Researcher: The target is a DUF72 domain-containing protein from Bacillales: MAPLKASGKLAMILVQFPPWFDLQPQNINYLRYVREQLKDFDVCIEFRNRTWFKEDVKEYTLEFLTEMKFIHSVCDEPQSGEGSIPLINRITHDVAFVRYHGRNVNGWTKKDMTDQEWRDVRYLYDYSEAELKELADKVKILEHKAKDVYVVFNNNSGGHAAQNAKTYQKLLDIEYEGLAPKQLKLF

The starting design is a 68-residue minibinder: KKIKVIPHPIFQEDPDNPKIIIYIFSIEDDEEPIEIILDVDDEELFKLIRKLAKEYPNYIVEIIFDYN

Predicted structure:
Amino acid sequence: MAPLKASGKLAMILVQFPPWFDLQPQNINYLRYVREQLKDFDVCIEFRNRTWFKEDVKEYTLEFLTEMKFIHSVCDEPQSGEGSIPLINRITHDVAFVRYHGRNVNGWTKKDMTDQEWRDVRYLYDYSEAELKELADKVKILEHKAKDVYVVFNNNSGGHAAQNAKTYQKLLDIEYEGLAPKQLKLF
Amino acid sequence: KKIKVIPHPIFQEDPDNPKIIIYIFSIEDDEEPIEIILDVDDEELFKLIRKLAKEYPNYIVEIIFDYN
């Protein structure tokens, strides 16, 4: 018991729900059940149904996740209807979790393809440097409030995740090095 | 440092219609992930998740509920 915990941290648990897991009482109760079953662990929740983040309930969802001590998964993904969630650049925990699925709209919904064909295209996306800069700026906002930030590049169908992660890391490093003196204290 | 950037491993191919997929992958290294494909009830699932989360410190244990 103690030696195992003392030698390292427990894993972070990431639970990705299906697109039919929508905002309704039984699904809220299931989240309470998840919290209880995993009470000793950091748990990140990733929804795939937009009802959790509609404008009139967005703050309620974030407050609920905060109260339950769940980590909100900040996602960048294609916007293709009810099975897509918006990027909500907010934290609910002192650990922040960010996941980039790419922006391949045509691959996000399984239509007229086999399971294997879908897996080959669902995350097939090569982020541009401009897109990576946009995402890096958003993560820097989270960093100011979080103790730790984890960013996972899940755009792995075409092997682009590794190179995109490298470019992204360089962009983050540049933001620390400096801006014009009139914008920040001198470096 | 404070921001750790992780390239997610590639999905392993095939099984048809998986019920639950668990991926276990490193935060630190670029090791190949462990993939576990299950069709179990919630009691068995959460027992396994707790076991894996203790056995793989400093990893991410990702649970994907089947959807189509």
């Amino acid at each position: 018991m103690a030696p195992l915990k003392a030698s390292g941290k427990l894993a972070m648990i990431l639970v990705q729900f299906p697109p039919w897991f929508d905002l309704q009482p039984q699904n809220i109760n299931y989240l309470r059940y998840v919290r209880e079953q995993l009470k000793d662990f950091d748990v990140c929740i990733e929804f795939r149904n937009r009802t959790w983040f509609k404008e009139d309930v967005k703050e309620y969802t974030l407050e609920f996740l905060t109260e339950m001590k769940f980590i909100h998964s900040v996602c960048d993904e294609p916007q293709s209807g009810e099975g897509s969630i918006p990027l909500i650049n907010r934290i609910t925990h002192d650990v922040a979790f960010v996941r980039y699925h790419g922006r391949n709209v045509n691959g996000w919904t399984k239509k007229d393809m086999t399971d294997q064909e879908w897996r080959d295209v669902r995350y097939l996306y090569d982020y541009s440097e401009a897109e990576l800069k946009e995402l890096a700026d958003k993560v820097k906002i989270l960093e100011h409030k979080a103790k730790d930030v984890y960013v996972v590049f899940n755009n792995n169908s075409g092997g682009h995740a590794a190179q995109n992660a490298k470019t992204y890391q360089k962009l983050l490093d540049i933001e620390y090095e400096g801006l014009a003196p009139k914008q920040l204290k001198l470096f | 440092k404070k921001i750790k950037v992780i390239p997610h491993p590639i999905f392993q191919e095939d099984p048809d219609n998986p019920k639950i997929i668990i991926y276990i992958f490193s935060i630190e290294d670029d090791e190949e992930p462990i993939e576990i494909i299950l069709d179990v009830d919630d009691e068995e699932l959460f027992k396994l998740i707790r076991k894996l989360a203790k056995e793989y410190p400093n990893y991410i244990v990702e649970i994907i509920f089947d959807y189509n």

How does it sit?

Modeller: The structures and binding effects are all predictions, so experiments might show otherwise. The binder's first strand pairs with target V149 to F153, and its fourth with target M12 to Q16. Its helix lies against the target helix bearing Y33, Q37 and L38.

Researcher: What do the binder mutations I3L and K4R do in the first round?

Modeller: Predicted affinity is about the same, so the starting design stays. Both lie in the first strand. L3 keeps target V149 and L172 but loses V139 and E143, while R4 preserves the backbone pairing and adds target F187. These conservative swaps may simply trade contacts.

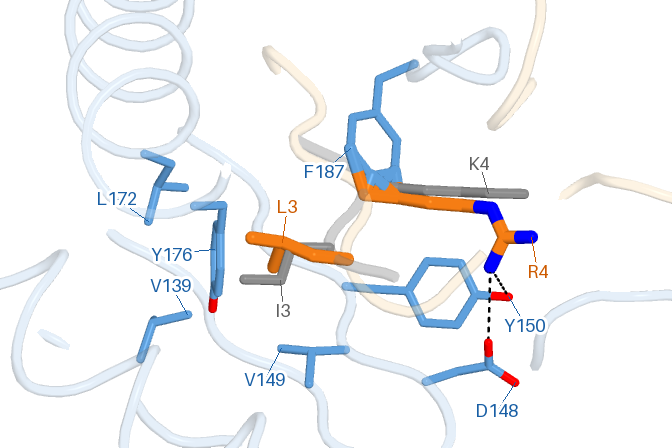
I3L and K4R near target V149, L172 and F187, with old side chains gray, new ones orange and target residues blue. The close-ups each come from a single predicted structure, whose polar contacts are dashed; some don't hold up in repeat predictions, and the text doesn't count them.

Researcher: And I64F with F65V, in the fourth strand?

Modeller: Computed binding goes down sharply. Position 64 still touches target Q16. F65 lies against target V15, F17 and P18 and hydrogen-bonds to the Q16 backbone, whereas V65 meets only P18 and W20. Valine may be too short to anchor this end of the strand, though F64 could contribute.

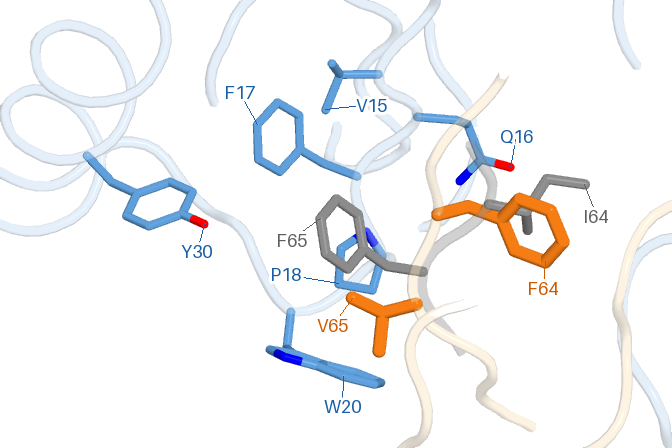
I64F and F65V beside target V15, Q16, F17 and P18.

Researcher: What about I49W and A53F in the helix?

Modeller: This is a far poorer predicted binder, with no reliable placement on the target. The original I49 nestles against target I13 and L38, and A53 against I13 and F41. Two large rings probably cannot fit there, but there are no dependable new contacts to check.

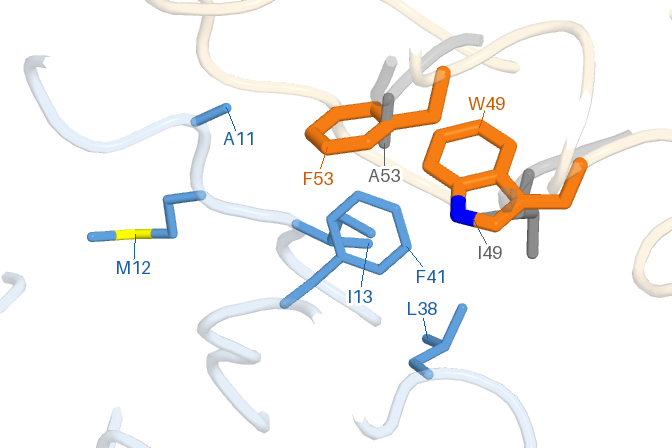
I49W and A53F with target I13, L38 and F41.

Researcher: How do V5I and Y59H fare?

Modeller: Predicted affinity rises, making this the best design so far, and both mutations carry forward. I5 retains valine's contacts with target F153, A165 and Y168 and also reaches Q169 and L172, so its extra carbon plausibly fills a largely nonpolar pocket. At position 59, in the fourth strand, a backbone hydrogen bond moves from target M12 to A11. This round cannot separate their effects.

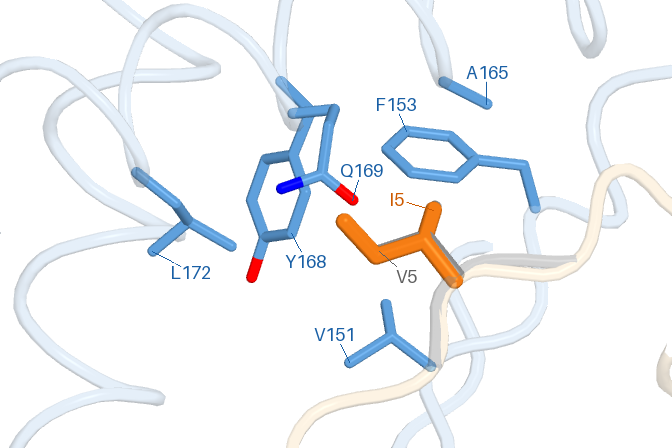
V5I among target F153, A165, Y168, Q169 and L172.

Researcher: What happens with K1G and D14I, both in loops?

Modeller: Computed binding hardly moves, and neither is kept. G1 exchanges lysine's salt bridge to target D173 for a backbone hydrogen bond with E143. I14 rests on target R119, which aspartate only grazes. Any gains and losses seem to balance.

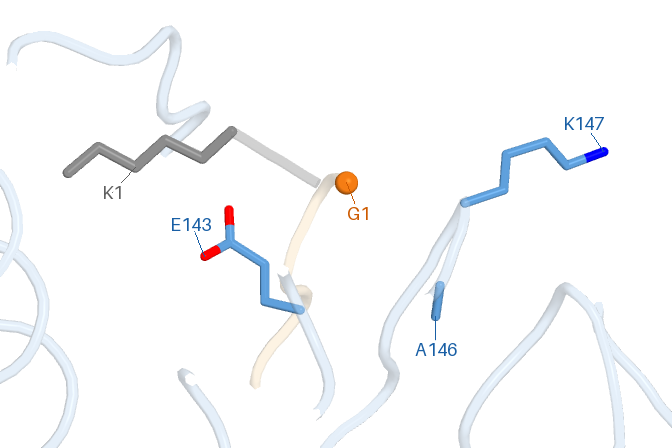
K1G near target E143, with the old binder laid onto the new pose.

Researcher: And A53Y with P57W?

Modeller: Predicted affinity falls steeply, and the binder shifts position. Y53 keeps target F41 but trades I13 for L10. In the following loop, W57 touches target S7 instead of G8 and K9. Even distant binder F65 loses target P18. Added bulk probably pushes the binder out of place, although either mutation could be responsible.

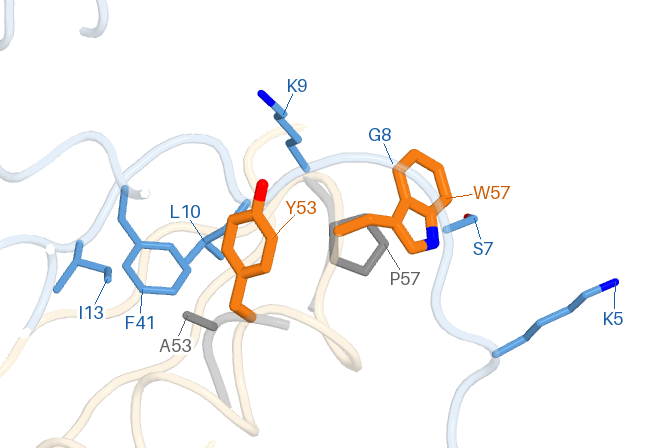
A53Y and P57W near target S7, K9, L10, I13 and F41.

Researcher: What comes of P7V and D14F?

Modeller: Computed binding goes up, and both join the best design so far. V7 still touches target A161 and A162, though no longer A165, and valine generally suits a strand better than proline. F14 turns a glancing contact into packing on target D115 and R119, with a backbone hydrogen bond to Q116. Removing a negative charge near D115 might help, but D14I with K1G does that without a gain, so the credit stays shared.

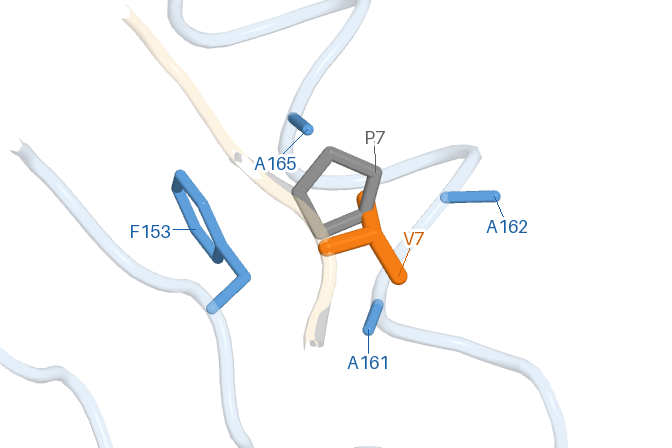
P7V beside target A161, A162 and A165.

Researcher: How about I6V and F46T?

Modeller: The result is a poorer predicted binder. V6 maintains the strand pairing but no longer packs against target Y150 and V152. In the helix, F46 spans target Y33, V34, Q37 and L38, while T46 reaches only Q37. Both mutations shrink a nonpolar contact, so either could explain the drop.

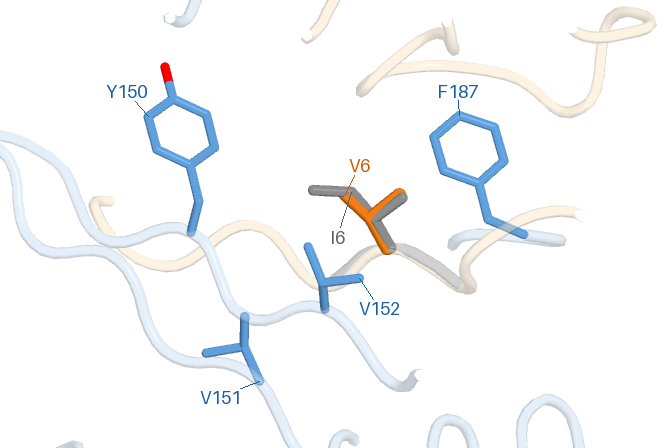
I6V opposite target Y150, V151 and V152.

Researcher: What do I5Q and N17S change?

Modeller: Predicted affinity decreases. Q5 gains a hydrogen bond to target Q169 but loses F153. In the loop, S17 has no lasting contact, where N17 makes a backbone hydrogen bond to target D115. A polar amide may suit the pocket at position 5 poorly, though the loop change could also matter.

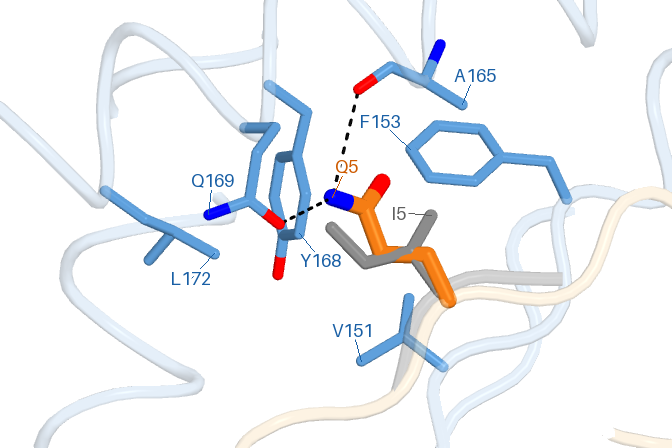
I5Q among target F153, A165, Y168 and Q169.

Researcher: And the loop mutations H8E and F14I?

Modeller: Computed binding stays level, so they are set aside. E8 preserves histidine's contacts with target V152, F153, N154 and N156 and adds a salt bridge to R99. I14 still covers target D115 and R119, but lacks the bond to Q116. The new charge pair brings no net benefit here, and position 14 apparently need not be aromatic.

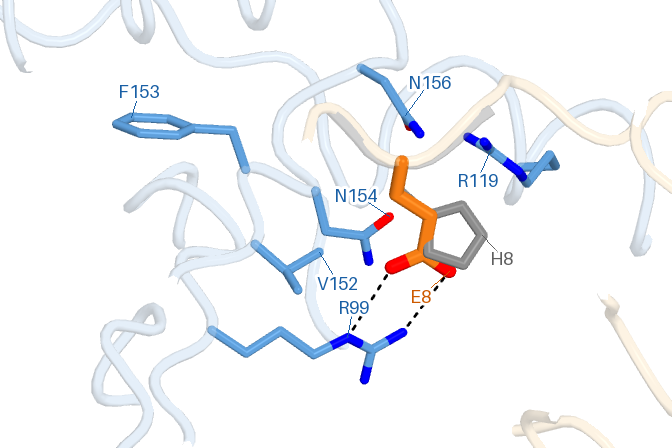
H8E near target R99, V152, N154 and N156.

Researcher: What about I5V with F46E?

Modeller: Predicted affinity falls. Returning to V5 gives up target Q169. E46 touches target Y33 and Q37 but loses V34 and L38, and nearby binder D42 lets go of target Y30 and Y33. A carboxylate is probably a poor substitute for a ring on this patch, and the smaller valine may add to the cost.

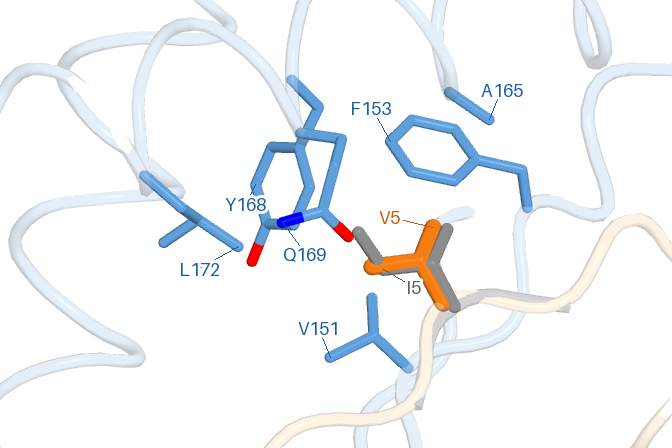
I5V with target F153, A165, Y168 and Q169.

Researcher: And P9Y with F46P?

Modeller: Computed binding goes down. Loop position 9 only brushes the target either way, at N156 and, with tyrosine, A162. P46 retains just target Q37, and proline can also disturb a helix. Threonine, glutamate and proline at 46 all lose V34 and L38 and all accompany a decline, which suggests the ring matters, although none comes alone.

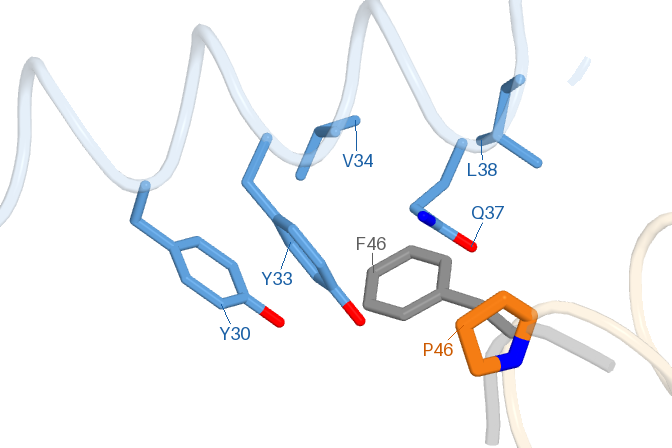
F46P facing target Y33, V34, Q37 and L38.

Researcher: How do D42F and I60W turn out?

Modeller: They give a poorer predicted binder. Helix residue D42 sits against target Y30 and Y33, but F42 finds no stable partner. In the fourth strand, I60 touches target F97, and W60 adds M12, Y150 and V152. Meanwhile binder I49 loses target I13 and binder N17 loses target D115, so the larger ring may gain its contacts by disturbing others.

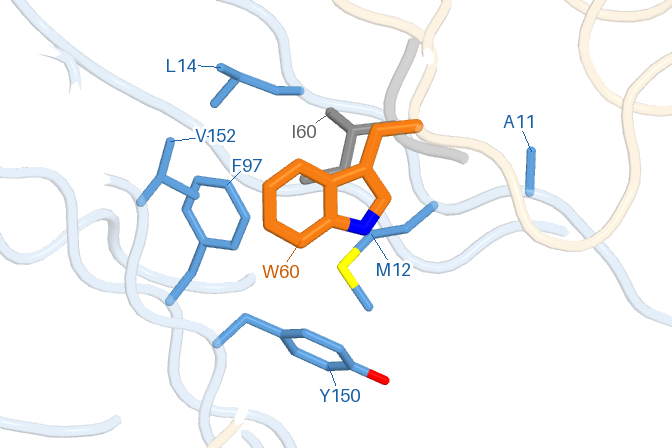
I60W among target M12, F97, Y150 and V152.

Researcher: What follows from P57R and V61W?

Modeller: Predicted affinity decreases. R57 touches target K9 as proline does, now bringing two positive side chains together. W61 keeps the strand's bonds to target M12 and L14 and gains I13, but binder A53 loses I13 and binder R50 loses target F41. The tryptophan may crowd the helix away, and charge repulsion could contribute.

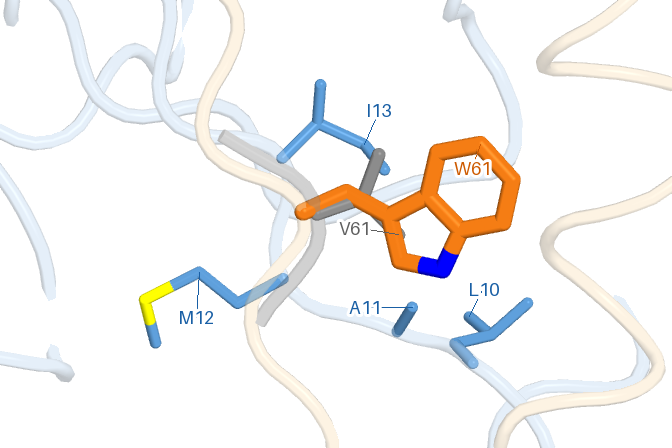
V61W beside target M12 and I13.

Researcher: And K1L with D16E?

Modeller: Predicted affinity is essentially unchanged, and neither is adopted. K1 has no persistent contact in this design, and L1 only skims target D148. Loop residue E16 adds packing on target T114 and D115 and keeps the hydrogen bond to the D115 backbone. Like aspartate, it leaves a negative charge close to D115, which may limit any benefit.

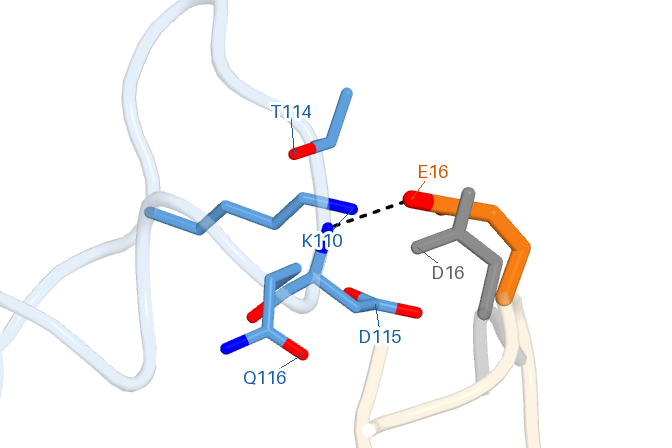
D16E near target T114 and D115.

Researcher: What do I5L and Y23F do?

Modeller: Computed binding holds about steady, so the best design so far stands. L5 keeps target Y168 and Q169 and exchanges F153 and A165 for V151. In the second strand, F23 loses only tyrosine's faint contact with target R119. The pocket at position 5 seems to accept either nonpolar isomer.

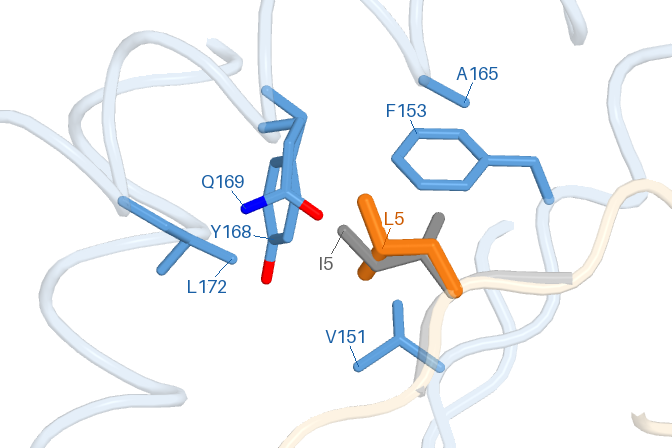
I5L among target V151, F153, Y168 and Q169.

Researcher: How about F65I and Y67R?

Modeller: This is a comparable predicted binder, and it is not carried forward. Unlike valine, I65 preserves the contacts with target V15, F17 and P18 and the backbone bond to Q16, suggesting that reach matters more than aromaticity. In the tail, R67 swaps packing on target W118 for a backbone hydrogen bond to W20.

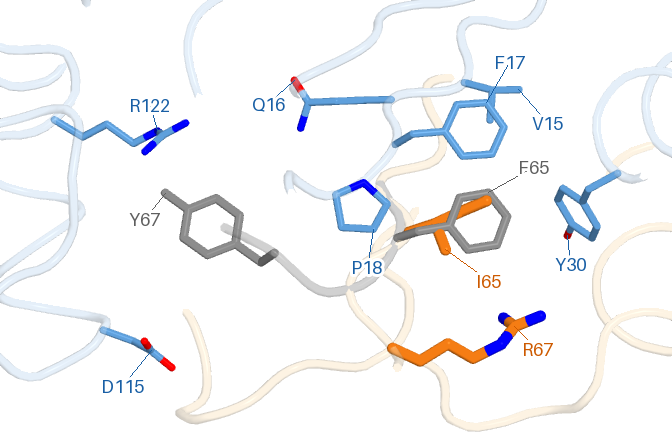
F65I and Y67R near target V15, Q16, F17 and P18.

Researcher: And E43F with I60W?

Modeller: Predicted affinity falls. Helix residue E43 only grazes target Y33, and F43 has no regular contact. W60 again extends from target F97 to M12, Y150 and V152, and binder N17 again loses target D115. Two declines with different companions point toward the tryptophan, though its own contacts do not explain why.

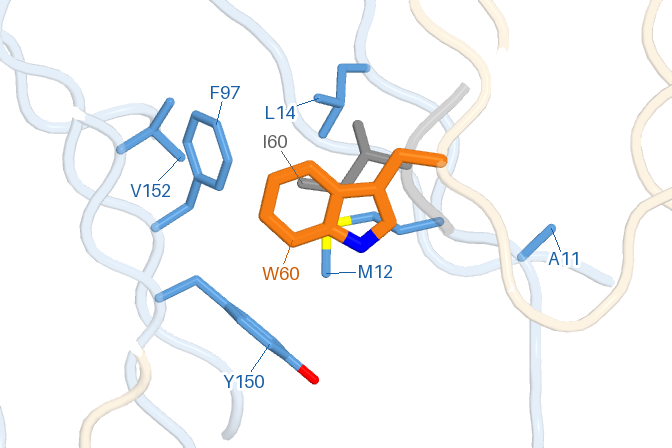
I60W against target M12, F97, Y150 and V152.

Researcher: Which design comes out best overall?

Modeller: The one with V5I, P7V, D14F and Y59H. Its predicted affinity rises far above the start's, and its interface is modelled with confidence: KKIKIIVHPIFQEFPDNPKIIIYIFSIEDDEEPIEIILDVDDEELFKLIRKLAKEYPNHIVEIIFDYN

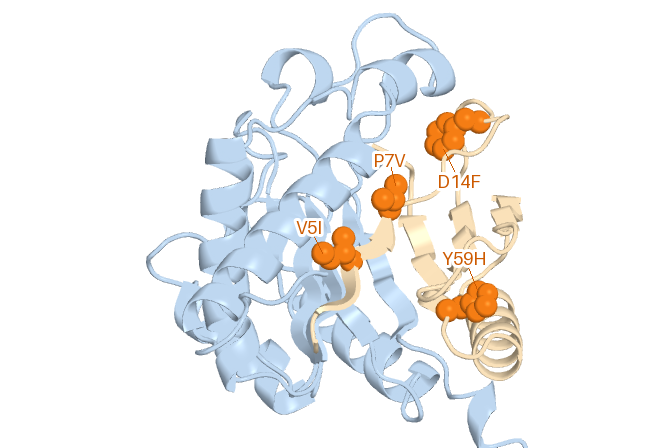
The final complex, with the target pale blue, the binder pale orange and side chains that differ from the start as orange spheres.

Researcher: What does this target want from a binder?

Modeller: The predictions favor backbone pairing along both target strands, supported by well-fitted nonpolar side chains. That means isoleucine or leucine at binder position 5 near target Y168, isoleucine at 6 over Y150 and V152, and valine at 7 by A161 and A162. They also favor phenylalanine or isoleucine at both 14, against target D115 and R119, and 65, against V15, F17 and P18. In the binder's helix, F46 should cover target V34 and L38, with I49 and a small A53 against target I13.

Since the mutations come in pairs, these preferences are inferences. The predictions argue against large aromatics at binder positions 49, 53, 60 and 61, polar replacements at 5 or 46, and shrinking 46 or 65 until they no longer reach their patches. Extra contacts alone do not guarantee better computed binding.